# Antibody Fv variants against TRM112

The target is the multifunctional methyltransferase subunit TRM112 from Basidiomycota.

Target sequence: MVRLITHNMLACHVKNCTKDNFPLVFSEVELVERPAPINPDFIKRFLPKLDWKALVDTARSLGDTSLPDTMPENWTDEEIQALHHVLFELHVEEGIMTCRGCGHAYPVANGIPNMLLAEHEVGR

Starting Fv, with VH and VL each numbered sequentially: VH: QVQLVQSGAEVKKPGASVKVSCKASGYTFTYFVIHWVRQAPGQGLEWMGRINPGSGYTKYAPRLQDRVTMTRDTSTSTVYMELSSLRSEDTAVYYCARLDFETDNIYWGQGTTVTVSS VL: DVVMTQSPLSLPVTLGQPASISCKSSQSFDSSYGQARLHWFQQRPGQSPRRLIYKASNRASGVPDRFSGSGSGTDFTLKISRVEAEDVGVYYCMQNLKLPVTFGQGTRLEIK

This is the structural model for those sequences.
Amino acid sequence: MVRLITHNMLACHVKNCTKDNFPLVFSEVELVERPAPINPDFIKRFLPKLDWKALVDTARSLGDTSLPDTMPENWTDEEIQALHHVLFELHVEEGIMTCRGCGHAYPVANGIPNMLLAEHEVGR
Amino acid sequence: QVQLVQSGAEVKKPGASVKVSCKASGYTFTYFVIHWVRQAPGQGLEWMGRINPGSGYTKYAPRLQDRVTMTRDTSTSTVYMELSSLRSEDTAVYYCARLDFETDNIYWGQGTTVTVSS
Amino acid sequence: DVVMTQSPLSLPVTLGQPASISCKSSQSFDSSYGQARLHWFQQRPGQSPRRLIYKASNRASGVPDRFSGSGSGTDFTLKISRVEAEDVGVYYCMQNLKLPVTFGQGTRLEIK
């Protein structure tokens, strides 16, 4: 299942695609919400690994507006719950992730992103 | 130059099926999704579904999911849309389209009129 | 489904005057990467739809500069700065952020 925690780590990997290769932009999505157990301590330790702007912009494009524009310095329980929901409970089952730099499209089918390149695209 | 050329008009009775073809040229067929959109007389546009010609993977509009099938033939660069159990409200112009908004590569077929009448 | 609501549905305009068409979505399309999945098409009488504006504000190749798009969130606008006779037709907004892909009802532009 593509969750936003996973998406936040995905970039275009077409050879020589270095401008606007992250984040990949969703379109034509089928979004499913699934409950997950919350672990606030894990979430707080994971914060430094997140690209916050990419996460917030992506969440908003999918209809979730609960995250603030800038990462909080002092987190409330409500803010941790919102981050948990965005990172772990939003699942992209179907869709397209597209590179803004080169336009390459990575399909998502049955919750699985196809990050494979055709043979002629590798090493370019 | 990119072209999408569709099969000719069809007249069908209720309960029958129709299969419309869309032949693509001017680009690598397997690299780009093809959408099907229909328009009843005097009405707006309705998305029916899409097919990835490379993998054969499809997604259909929920309203049509149990009646629509999209297929492709990579050797002829052609996609097909089949609609079964036809009703009078299926009377429409059916379009295939390539809708690649990231690169401004947007192309529509000429449309195929399907008339369902008793 | 994401509902796209256009207004007006009928738009009579005097030649040479401006025209404006609204498209409102049931869901926000906010993105700081310019990736609003909201697009505009023109359909002249008897023709297939034709691309006009993609990603809210990008004019498609070959579209006259009198056409422009703007908006964010749920509110989007197509503008024609000076209507010409060839602009007669129906204008549709479309979203492809979420499945199913959905269109507005269309706005019929006519010359008074």
């Amino acid at each position: 299942m593509v969750r936003l925690i996973t998406h936040n780590m995905l970039a275009c990997h077409v050879k020589n695609c270095t401008k606007d290769n992250f984040p990949l932009v969703f379109s034509e999505v089928e979004l499913v919400e699934r409950p997950a157990p919350i672990n606030p301590d894990f979430i707080k330790r994971f914060l430094p690994k997140l690209d916050w702007k990419a996460l917030v912009d992506t969440a908003r494009s999918l209809g979730d507006t609960s995250l603030p524009d800038t990462m909080p310095e002092n987190w409330t329980d409500e803010e941790i719950q919102a981050l948990h929901h965005v990172l772990f409970e939003l699942h992209v089952e179907e869709g397209i992730m597209t590179c803004r730099g080169c336009g390459h499209a990575y399909p998502v089918a049955n919750g699985i992103p196809n990050m494979l390149l055709a043979e002629h695209e590798v090493g370019r | 130059q990119v072209q999408l050329v569709q099969s000719g008009a069809e007249v069908k009775k209720p309960g029958a099926s129709v299969k419309v073809s869309c032949k693509a040229s001017g680009y690598t067929f397997t690299y780009f999704v093809i959408h099907w959109v229909r328009q009843a007389p005097g009405q707006g546009l309705e998305w029916m579904g899409r097919i990835n010609p490379g993998s054969g993977y499809t997604k259909y509009a929920p309203r049509l999911q149990d009646r629509v099938t999209m297929t492709r033939d990579t050797s002829t660069s052609t996609v097909y849309m089949e609609l079964s159990s036809l009703r009078s409200e299926d009377t429409a112009v059916y379009y295939c389209a390539r809708l690649d908004f990231e690169t401004d590569n947007i192309y529509w077929g000429q449309g195929t009129t399907v008339t369902v009448s008793s | 489904d994401v509902v796209m609501t256009q207004s007006p549905l009928s738009l009579p305009v005097t030649l040479g005057q401006p025209a404006s068409i609204s498209c409102k979505s049931s869901q926000s399309f906010d993105s700081s990467y310019g990736q609003a999945r909201l697009h505009w098409f023109q359909q002249r009488p008897g023709q297939s739809p034709r691309r006009l504006i993609y990603k809210a504000s990008n004019r498609a190749s070959g579209v006259p500069d009198r056409f422009s798009g703007s908006g964010s969130g749920t509110d989007f606008t197509l503008k024609i700065s000076r209507v010409e006779a060839e602009d007669v037709g129906v204008y549709y907004c479309m979203q492809n952020l979420k499945l199913p892909v959905t269109f507005g009802q269309g706005t019929r532009l006519e010359i008074k």

All structures and outcomes described here come from computational predictions of the binding interface, and none is measured.

## 1. VH E102N/VL V101S

Carrying VH E102N/VL V101S, the modelled complex appears far less stable than that of the starting design, which remains the incumbent. Originally, VH E102 in CDR-H3 rests against target T98, and VL V101 in CDR-L3 against target E28. The variant has no reliable pose, so its contacts cannot explain the loss. Both replacements are smaller and may give up useful packing.

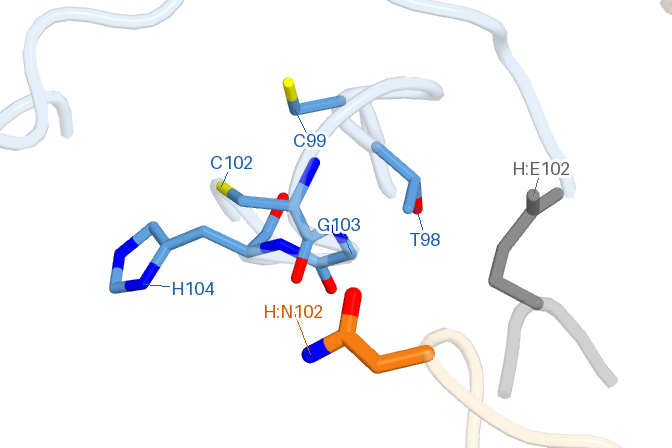
VH E102N, laid onto the earlier pose near target T98, C102 and H104, with the old side chain gray, the new one orange and target residues blue. In every panel, a dashed line is a polar contact in that particular model; a bond that most other predictions lack is treated as absent in the text.

## 2. VH Y57K/VL V101R

For VH Y57K/VL V101R, predicted binding is lower than the incumbent's. VH Y57 in CDR-H2 hydrogen-bonds to target E94 and lies against E94 and A109. Positive side chains might seem suited to target E94 and E28, yet the variant cannot be placed with confidence. Charge complementarity may be a poor exchange for an aromatic ring or a compact valine.

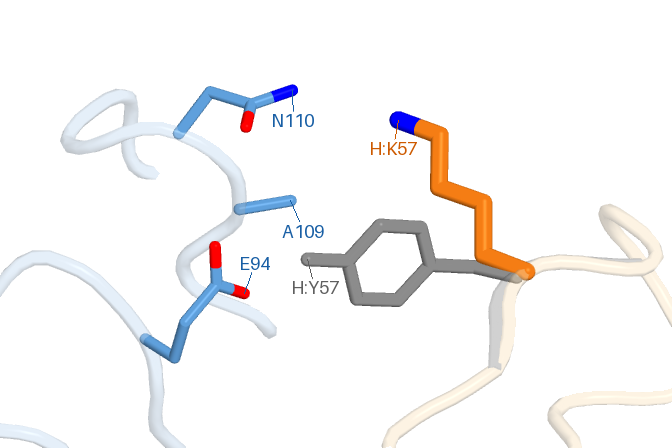
VH Y57K, laid onto the earlier pose beside target E94, A109 and N110.

## 3. VL Q35I/L97V

After VL Q35I/L97V, the binder is expected to show a large loss in affinity. In the incumbent, VL Q35 in CDR-L1 contacts target V25 and R100, while VL L97 in CDR-L3 forms backbone hydrogen bonds with target E28 and V29. Both new residues are β-branched, which could alter loop geometry, but there is no dependable pose to confirm this.

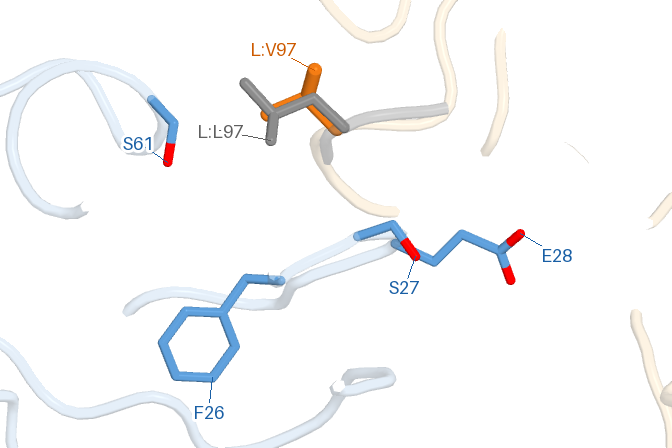
VL L97V with target F26, S27, E28 and S61.

## 4. VL S32N/K98E

The binder bearing VL S32N/K98E is predicted to engage the target far less tightly than the incumbent does. VL S32 only grazes target D57, and VL K98 makes marginal contact with target E28 and V29. Such light contacts do not explain the loss, and the variant's placement is uncertain. One possibility is repulsion between the new glutamate and target E28.

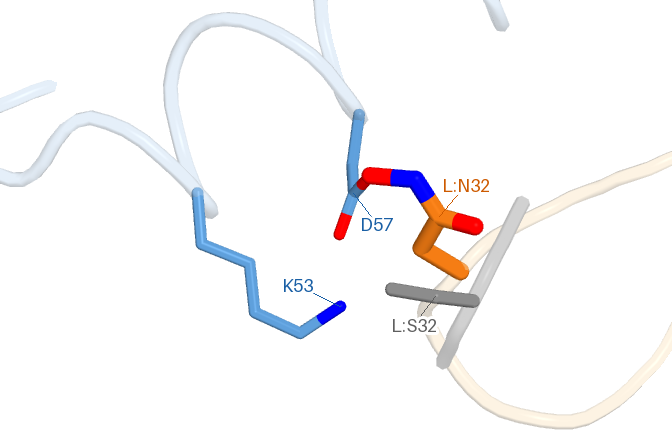
VL S32N with target K53 and D57.

## 5. VL R37S

With VL R37S, the computed complex appears less stable than the incumbent's. The CDR-L1 arginine hydrogen-bonds to the backbone of target F26, whereas serine makes no persistent target contact. The backbone bond between VL L99 and target V29 also disappears. This single substitution suggests that VL position 37 needs enough length to reach the target's main chain.

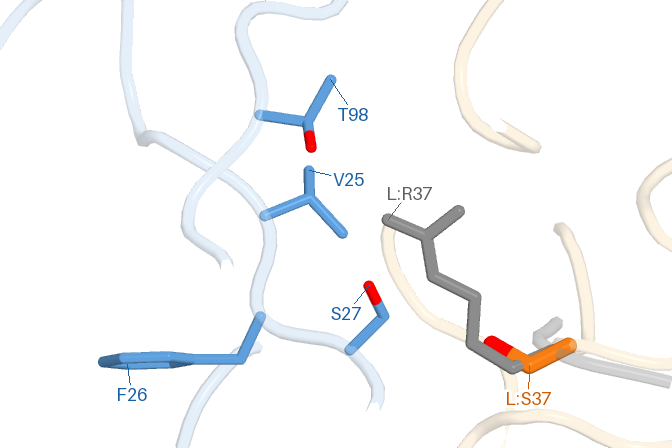
VL R37S with target V25, F26, S27 and T98.

## 6. VH F101P/VL Q35L

For VH F101P/VL Q35L, computed binding is much lower. VH F101 has no consistent target contact in the incumbent, while VL Q35 lies against target V25 and R100. No trustworthy pose emerges for the variant. Proline could distort CDR-H3, or leucine could be a poor replacement for the polar amide, and these effects cannot be separated.

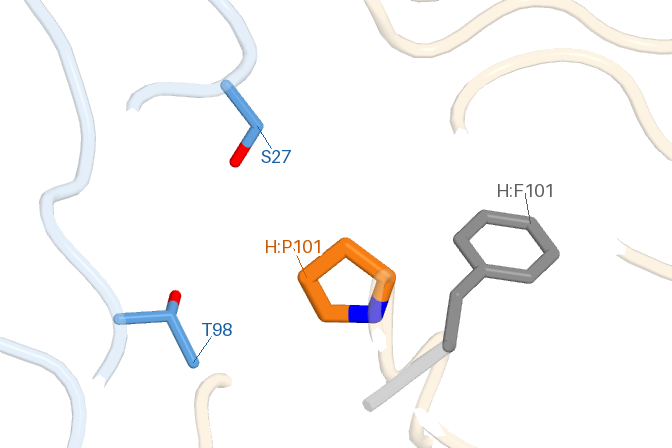
VH F101P with target S27 and T98.

## 7. VL R37H/L99S

After VL R37H/L99S, the binder is predicted to show a large gain in affinity, and this variant becomes the incumbent. VL H37 preserves the hydrogen bond to the backbone of target F26 and adds packing against S27. VL S99, like the leucine before it, contacts target E28 and pairs with the backbone of V29, so these contacts do not require a large hydrophobic side chain.

Elsewhere, VH Y31 gains contact with target V14, VH R50 packs against target E28, and VH N52 hydrogen-bonds to the backbone of target A105. VL Y33 leaves target P23, and VL N96 retains only its backbone bond to target E28. Histidine may help by combining a hydrogen-bonding group with a compact ring, although neither substitution can be credited alone.

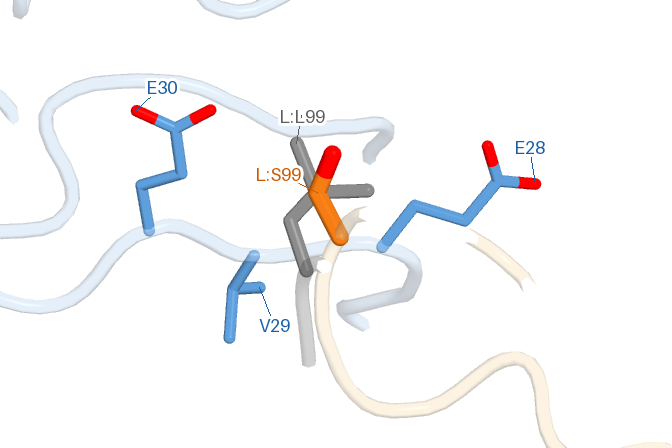
VL L99S with target E28, V29 and E30.

## 8. VH D100H/VL V101N

The binder bearing VH D100H/VL V101N is expected to hold the target far less tightly than the new incumbent does. VH D100 in CDR-H3 sits against target G103, and VL V101 against target E28. The variant's binding mode is unresolved. Histidine may crowd the approach to the glycine, or asparagine may pack less well than valine. As in variants 1 and 2, replacing VL V101 accompanies a loss, but a second substitution clouds the cause.

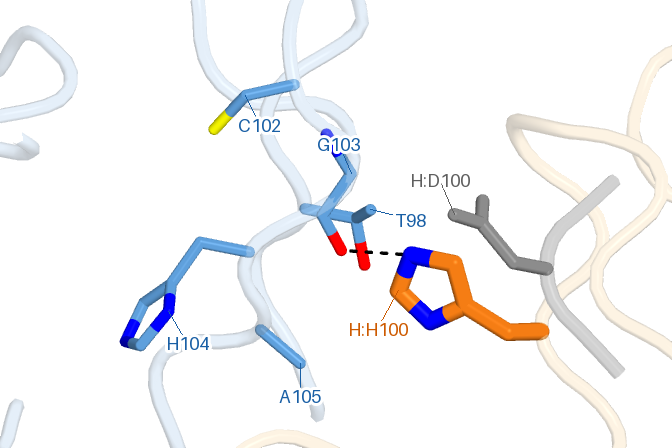
VH D100H with target T98, G103, H104 and A105.

## 9. VL N96Y

Carrying VL N96Y, the modelled complex appears much less stable. Tyrosine keeps the CDR-L3 backbone bond to target E28 and adds contact with S27. VH F101 now meets target S27 and E28, and VH Y57 meets target P107. However, the hydrogen bonds from VH N52 to target A105 and from VH Y57 to target E94 are lost, as is the packing of VH R50 against target E28. The bulky ring seems to shift VH, at a cost that the added packing does not repay.

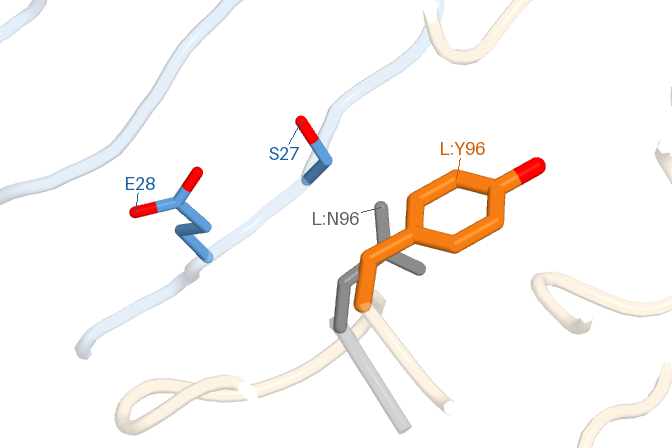
VL N96Y with target S27 and E28.

## 10. VH F32Y

For VH F32Y, predicted binding is about steady, and the substitution is not carried forward. The CDR-H1 phenylalanine rests on target G103. Tyrosine keeps that contact, extends to target H104 and hydrogen-bonds to the backbone of C102, while the VH Y31 backbone gains a bond to target H104. The added polar contacts may only offset the cost of taking the hydroxyl out of water.

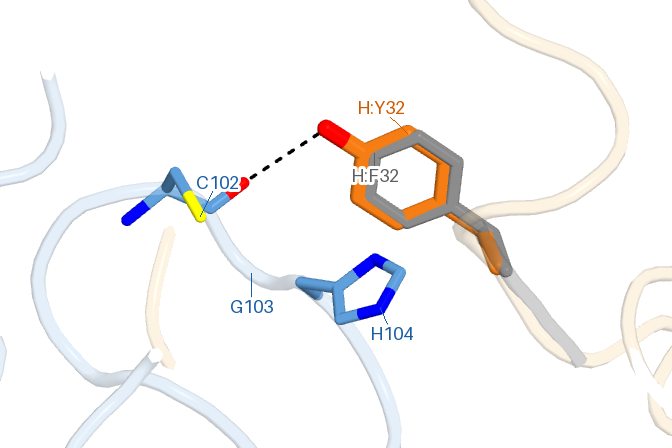
VH F32Y with target C102, G103 and H104.

## 11. VH Y31S/E102S

After VH Y31S/E102S, a large loss in affinity is predicted. VH Y31 lies against target V14, H104 and E121. Serine there keeps the H104 contact and the backbone bond to target A105, and forms hydrogen bonds to H104 and E121. VH E102 spans target V25, T98 and R100, whereas its replacement only skims T98, C99 and R100.

New contacts from VL Y33 to target P23, K53 and A54 do not compensate. The lost CDR-H3 packing is a plausible cause, consistent with variant 1, but it is not isolated.

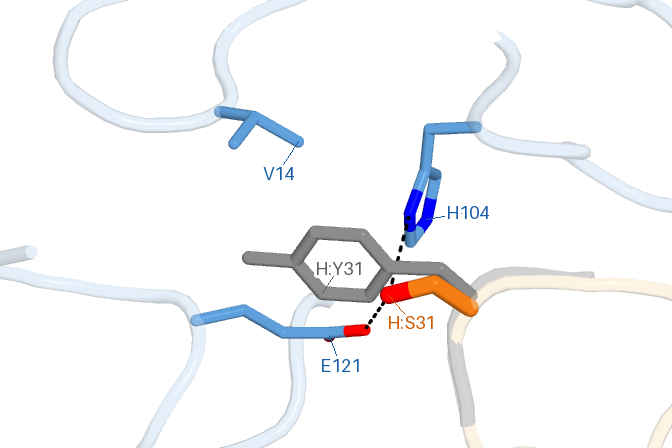
VH Y31S with target V14, H104 and E121.

## 12. VL D30T/N96Q

The binder bearing VL D30T/N96Q is modelled as engaging the target far less tightly. Either residue at VL position 30 only brushes target R60 and S61. VL Q96 keeps the backbone bond to target E28 and adds further hydrogen bonding and packing there, while VH F101 gains contact with target V25. These contacts do not explain the loss, although together with variant 9 the result suggests that VL position 96 tolerates enlargement poorly.

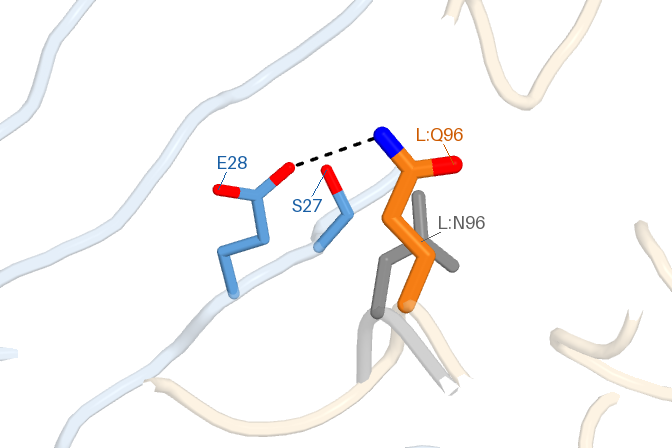
VL N96Q with target S27 and E28.

## 13. VL Y33R

Carrying VL Y33R, the predicted complex appears more stable, and the variant becomes the incumbent. The CDR-L1 tyrosine leans on target R60. Arginine keeps that contact, packs against target D57 and forms salt bridges with D57 in the helix and D69 in a loop. It also approaches the positive charges of target K53 and R60, but attraction to the aspartates apparently outweighs this repulsion.

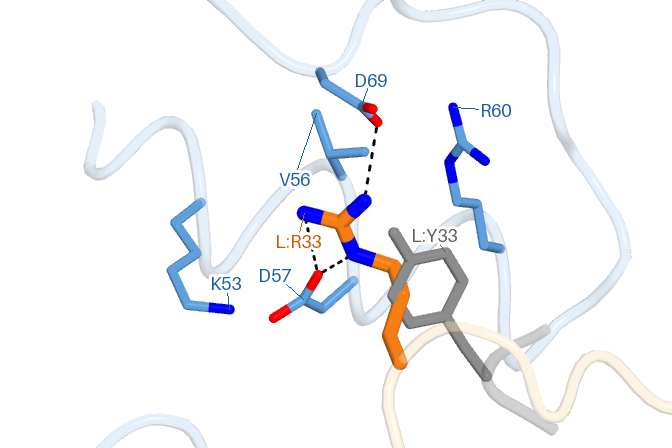
VL Y33R with target K53, D57, R60 and D69.

## 14. VL R33Y/S99A

For VL R33Y/S99A, modelled binding is lower. The restored tyrosine contacts target D57 and S61 but cannot form the salt bridges. VL A99 still touches target E28, yet lacks the backbone bond to V29. Packing is also lost between VL D30 and target R60, and between VL K98 and target V29. Reversing variant 13 could account for the decline by itself, so the effect of alanine remains uncertain.

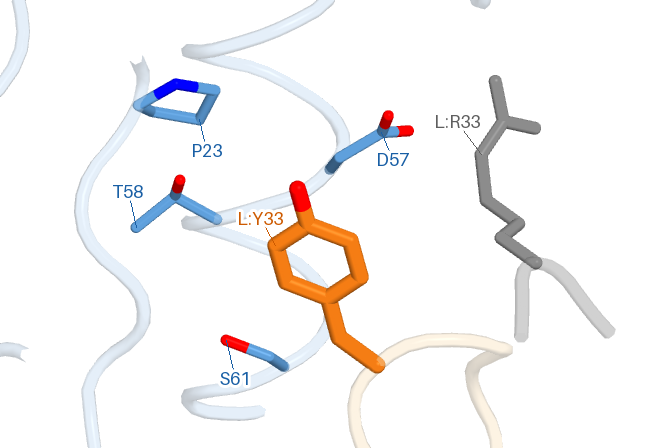
VL R33Y, with the old binder laid onto the new pose, near target P23, D57, T58 and S61.

## 15. VH Y31G/N52H

After VH Y31G/N52H, the binder is expected to gain affinity, and both substitutions pass into the incumbent. Glycine gives up the tyrosine's packing against target V14, H104 and E121, but its backbone stays bonded to target A105 and gains a bond to E121. VH T28 also settles against target E121.

In CDR-H2, VH H52 preserves the asparagine's hydrogen bond to the target A105 backbone and adds packing against A105 and P107. Glycine may let CDR-H1 approach more closely while histidine covers more surface, but their separate contributions are unknown.

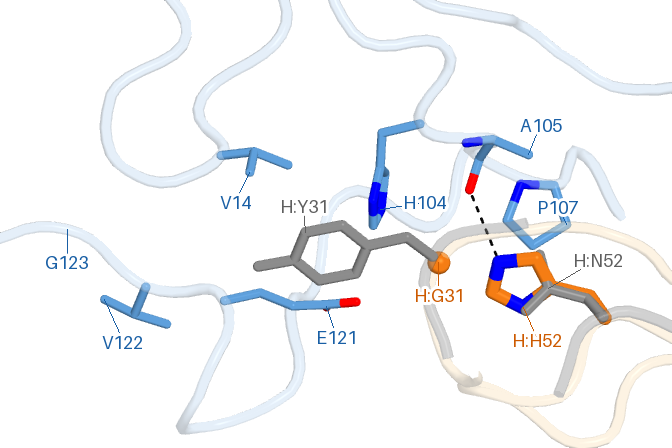
VH Y31G/N52H with target V14, H104, A105, P107 and E121.

## 16. VH H52I/VL L97R

The binder bearing VH H52I/VL L97R is predicted to engage the target about as tightly as the incumbent, which is retained. VH I52 loses the hydrogen bond to target A105 and lies against I96 and P107. VL R97 keeps the backbone pairing with target E28 and V29 and adds a hydrogen bond to the S61 backbone.

VL S99 trades its bond to target V29 for packing against E28, and VL R33 nears the like charge of target K53. VH R50 and VL D30 lose their packing against target E28 and R60, respectively. Gains and losses may cancel, so neither substitution is shown to be neutral alone.

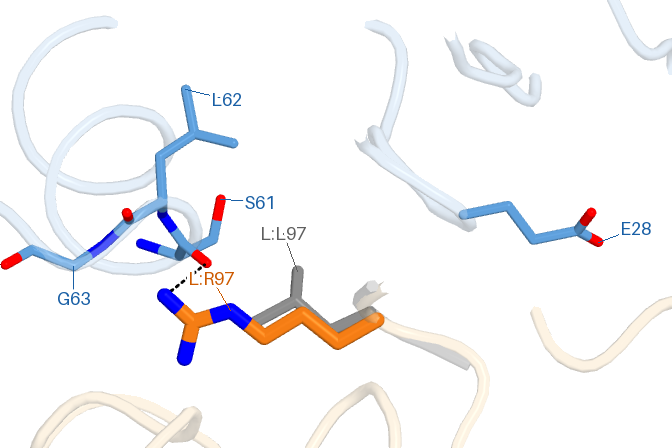
VL L97R with target E28, S61, L62 and G63.

## The final design and the preferences of TRM112

The best design overall is variant 15, which carries VH Y31G/N52H and VL Y33R/R37H/L99S. It is predicted to bind far better than the starting design, and its interface is modelled with confidence.

Final sequence: VH: QVQLVQSGAEVKKPGASVKVSCKASGYTFTGFVIHWVRQAPGQGLEWMGRIHPGSGYTKYAPRLQDRVTMTRDTSTSTVYMELSSLRSEDTAVYYCARLDFETDNIYWGQGTTVTVSS VL: DVVMTQSPLSLPVTLGQPASISCKSSQSFDSSRGQAHLHWFQQRPGQSPRRLIYKASNRASGVPDRFSGSGSGTDFTLKISRVEAEDVGVYYCMQNLKSPVTFGQGTRLEIK

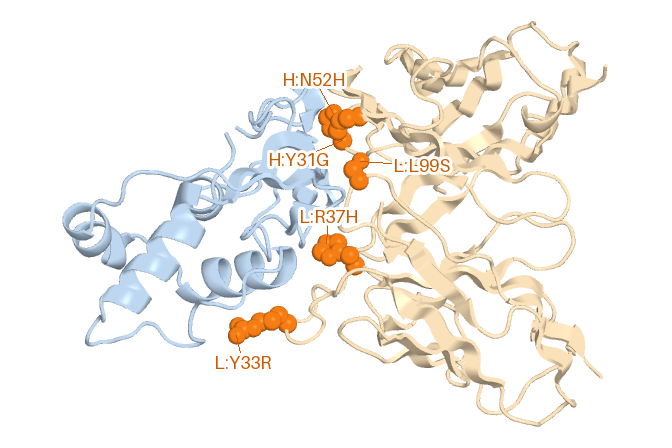
The whole final complex, with the target pale blue, the binder pale orange and side chains that differ from the start as orange spheres.

The predictions favor a binder that follows the target's main chain from F26 to V29. VL N96, L97 and S99 supply backbone pairing, with some apparent freedom of side chain at positions 97 and 99. VL position 37 needs a hydrogen-bonding side chain that reaches target F26, and histidine also covers S27. On the VH side, glycine at position 31 and histidine at 52 are favored as a pair against target A105, P107 and E121, while either phenylalanine or tyrosine serves at VH position 32.

Around these contacts, the favored design matches the target's acidic residues. VH R50 pairs with target E28, VH K59 with target E30, and VL R33 with target D57 and D69, while VH Y57 hydrogen-bonds to target E94. Of these, only the benefit of VL R33 is isolated by a single substitution.

The predictions disfavor a short serine at VL position 37 and a bulky tyrosine at VL position 96. Paired substitutions argue more tentatively for keeping VH D100, VH E102, VL Q35 and the compact VL V101, and for avoiding proline at VH position 101 or negative charge at VL position 98. Added contacts are not enough in themselves, and the favored changes are those that also preserve the backbone hydrogen bonds to the target.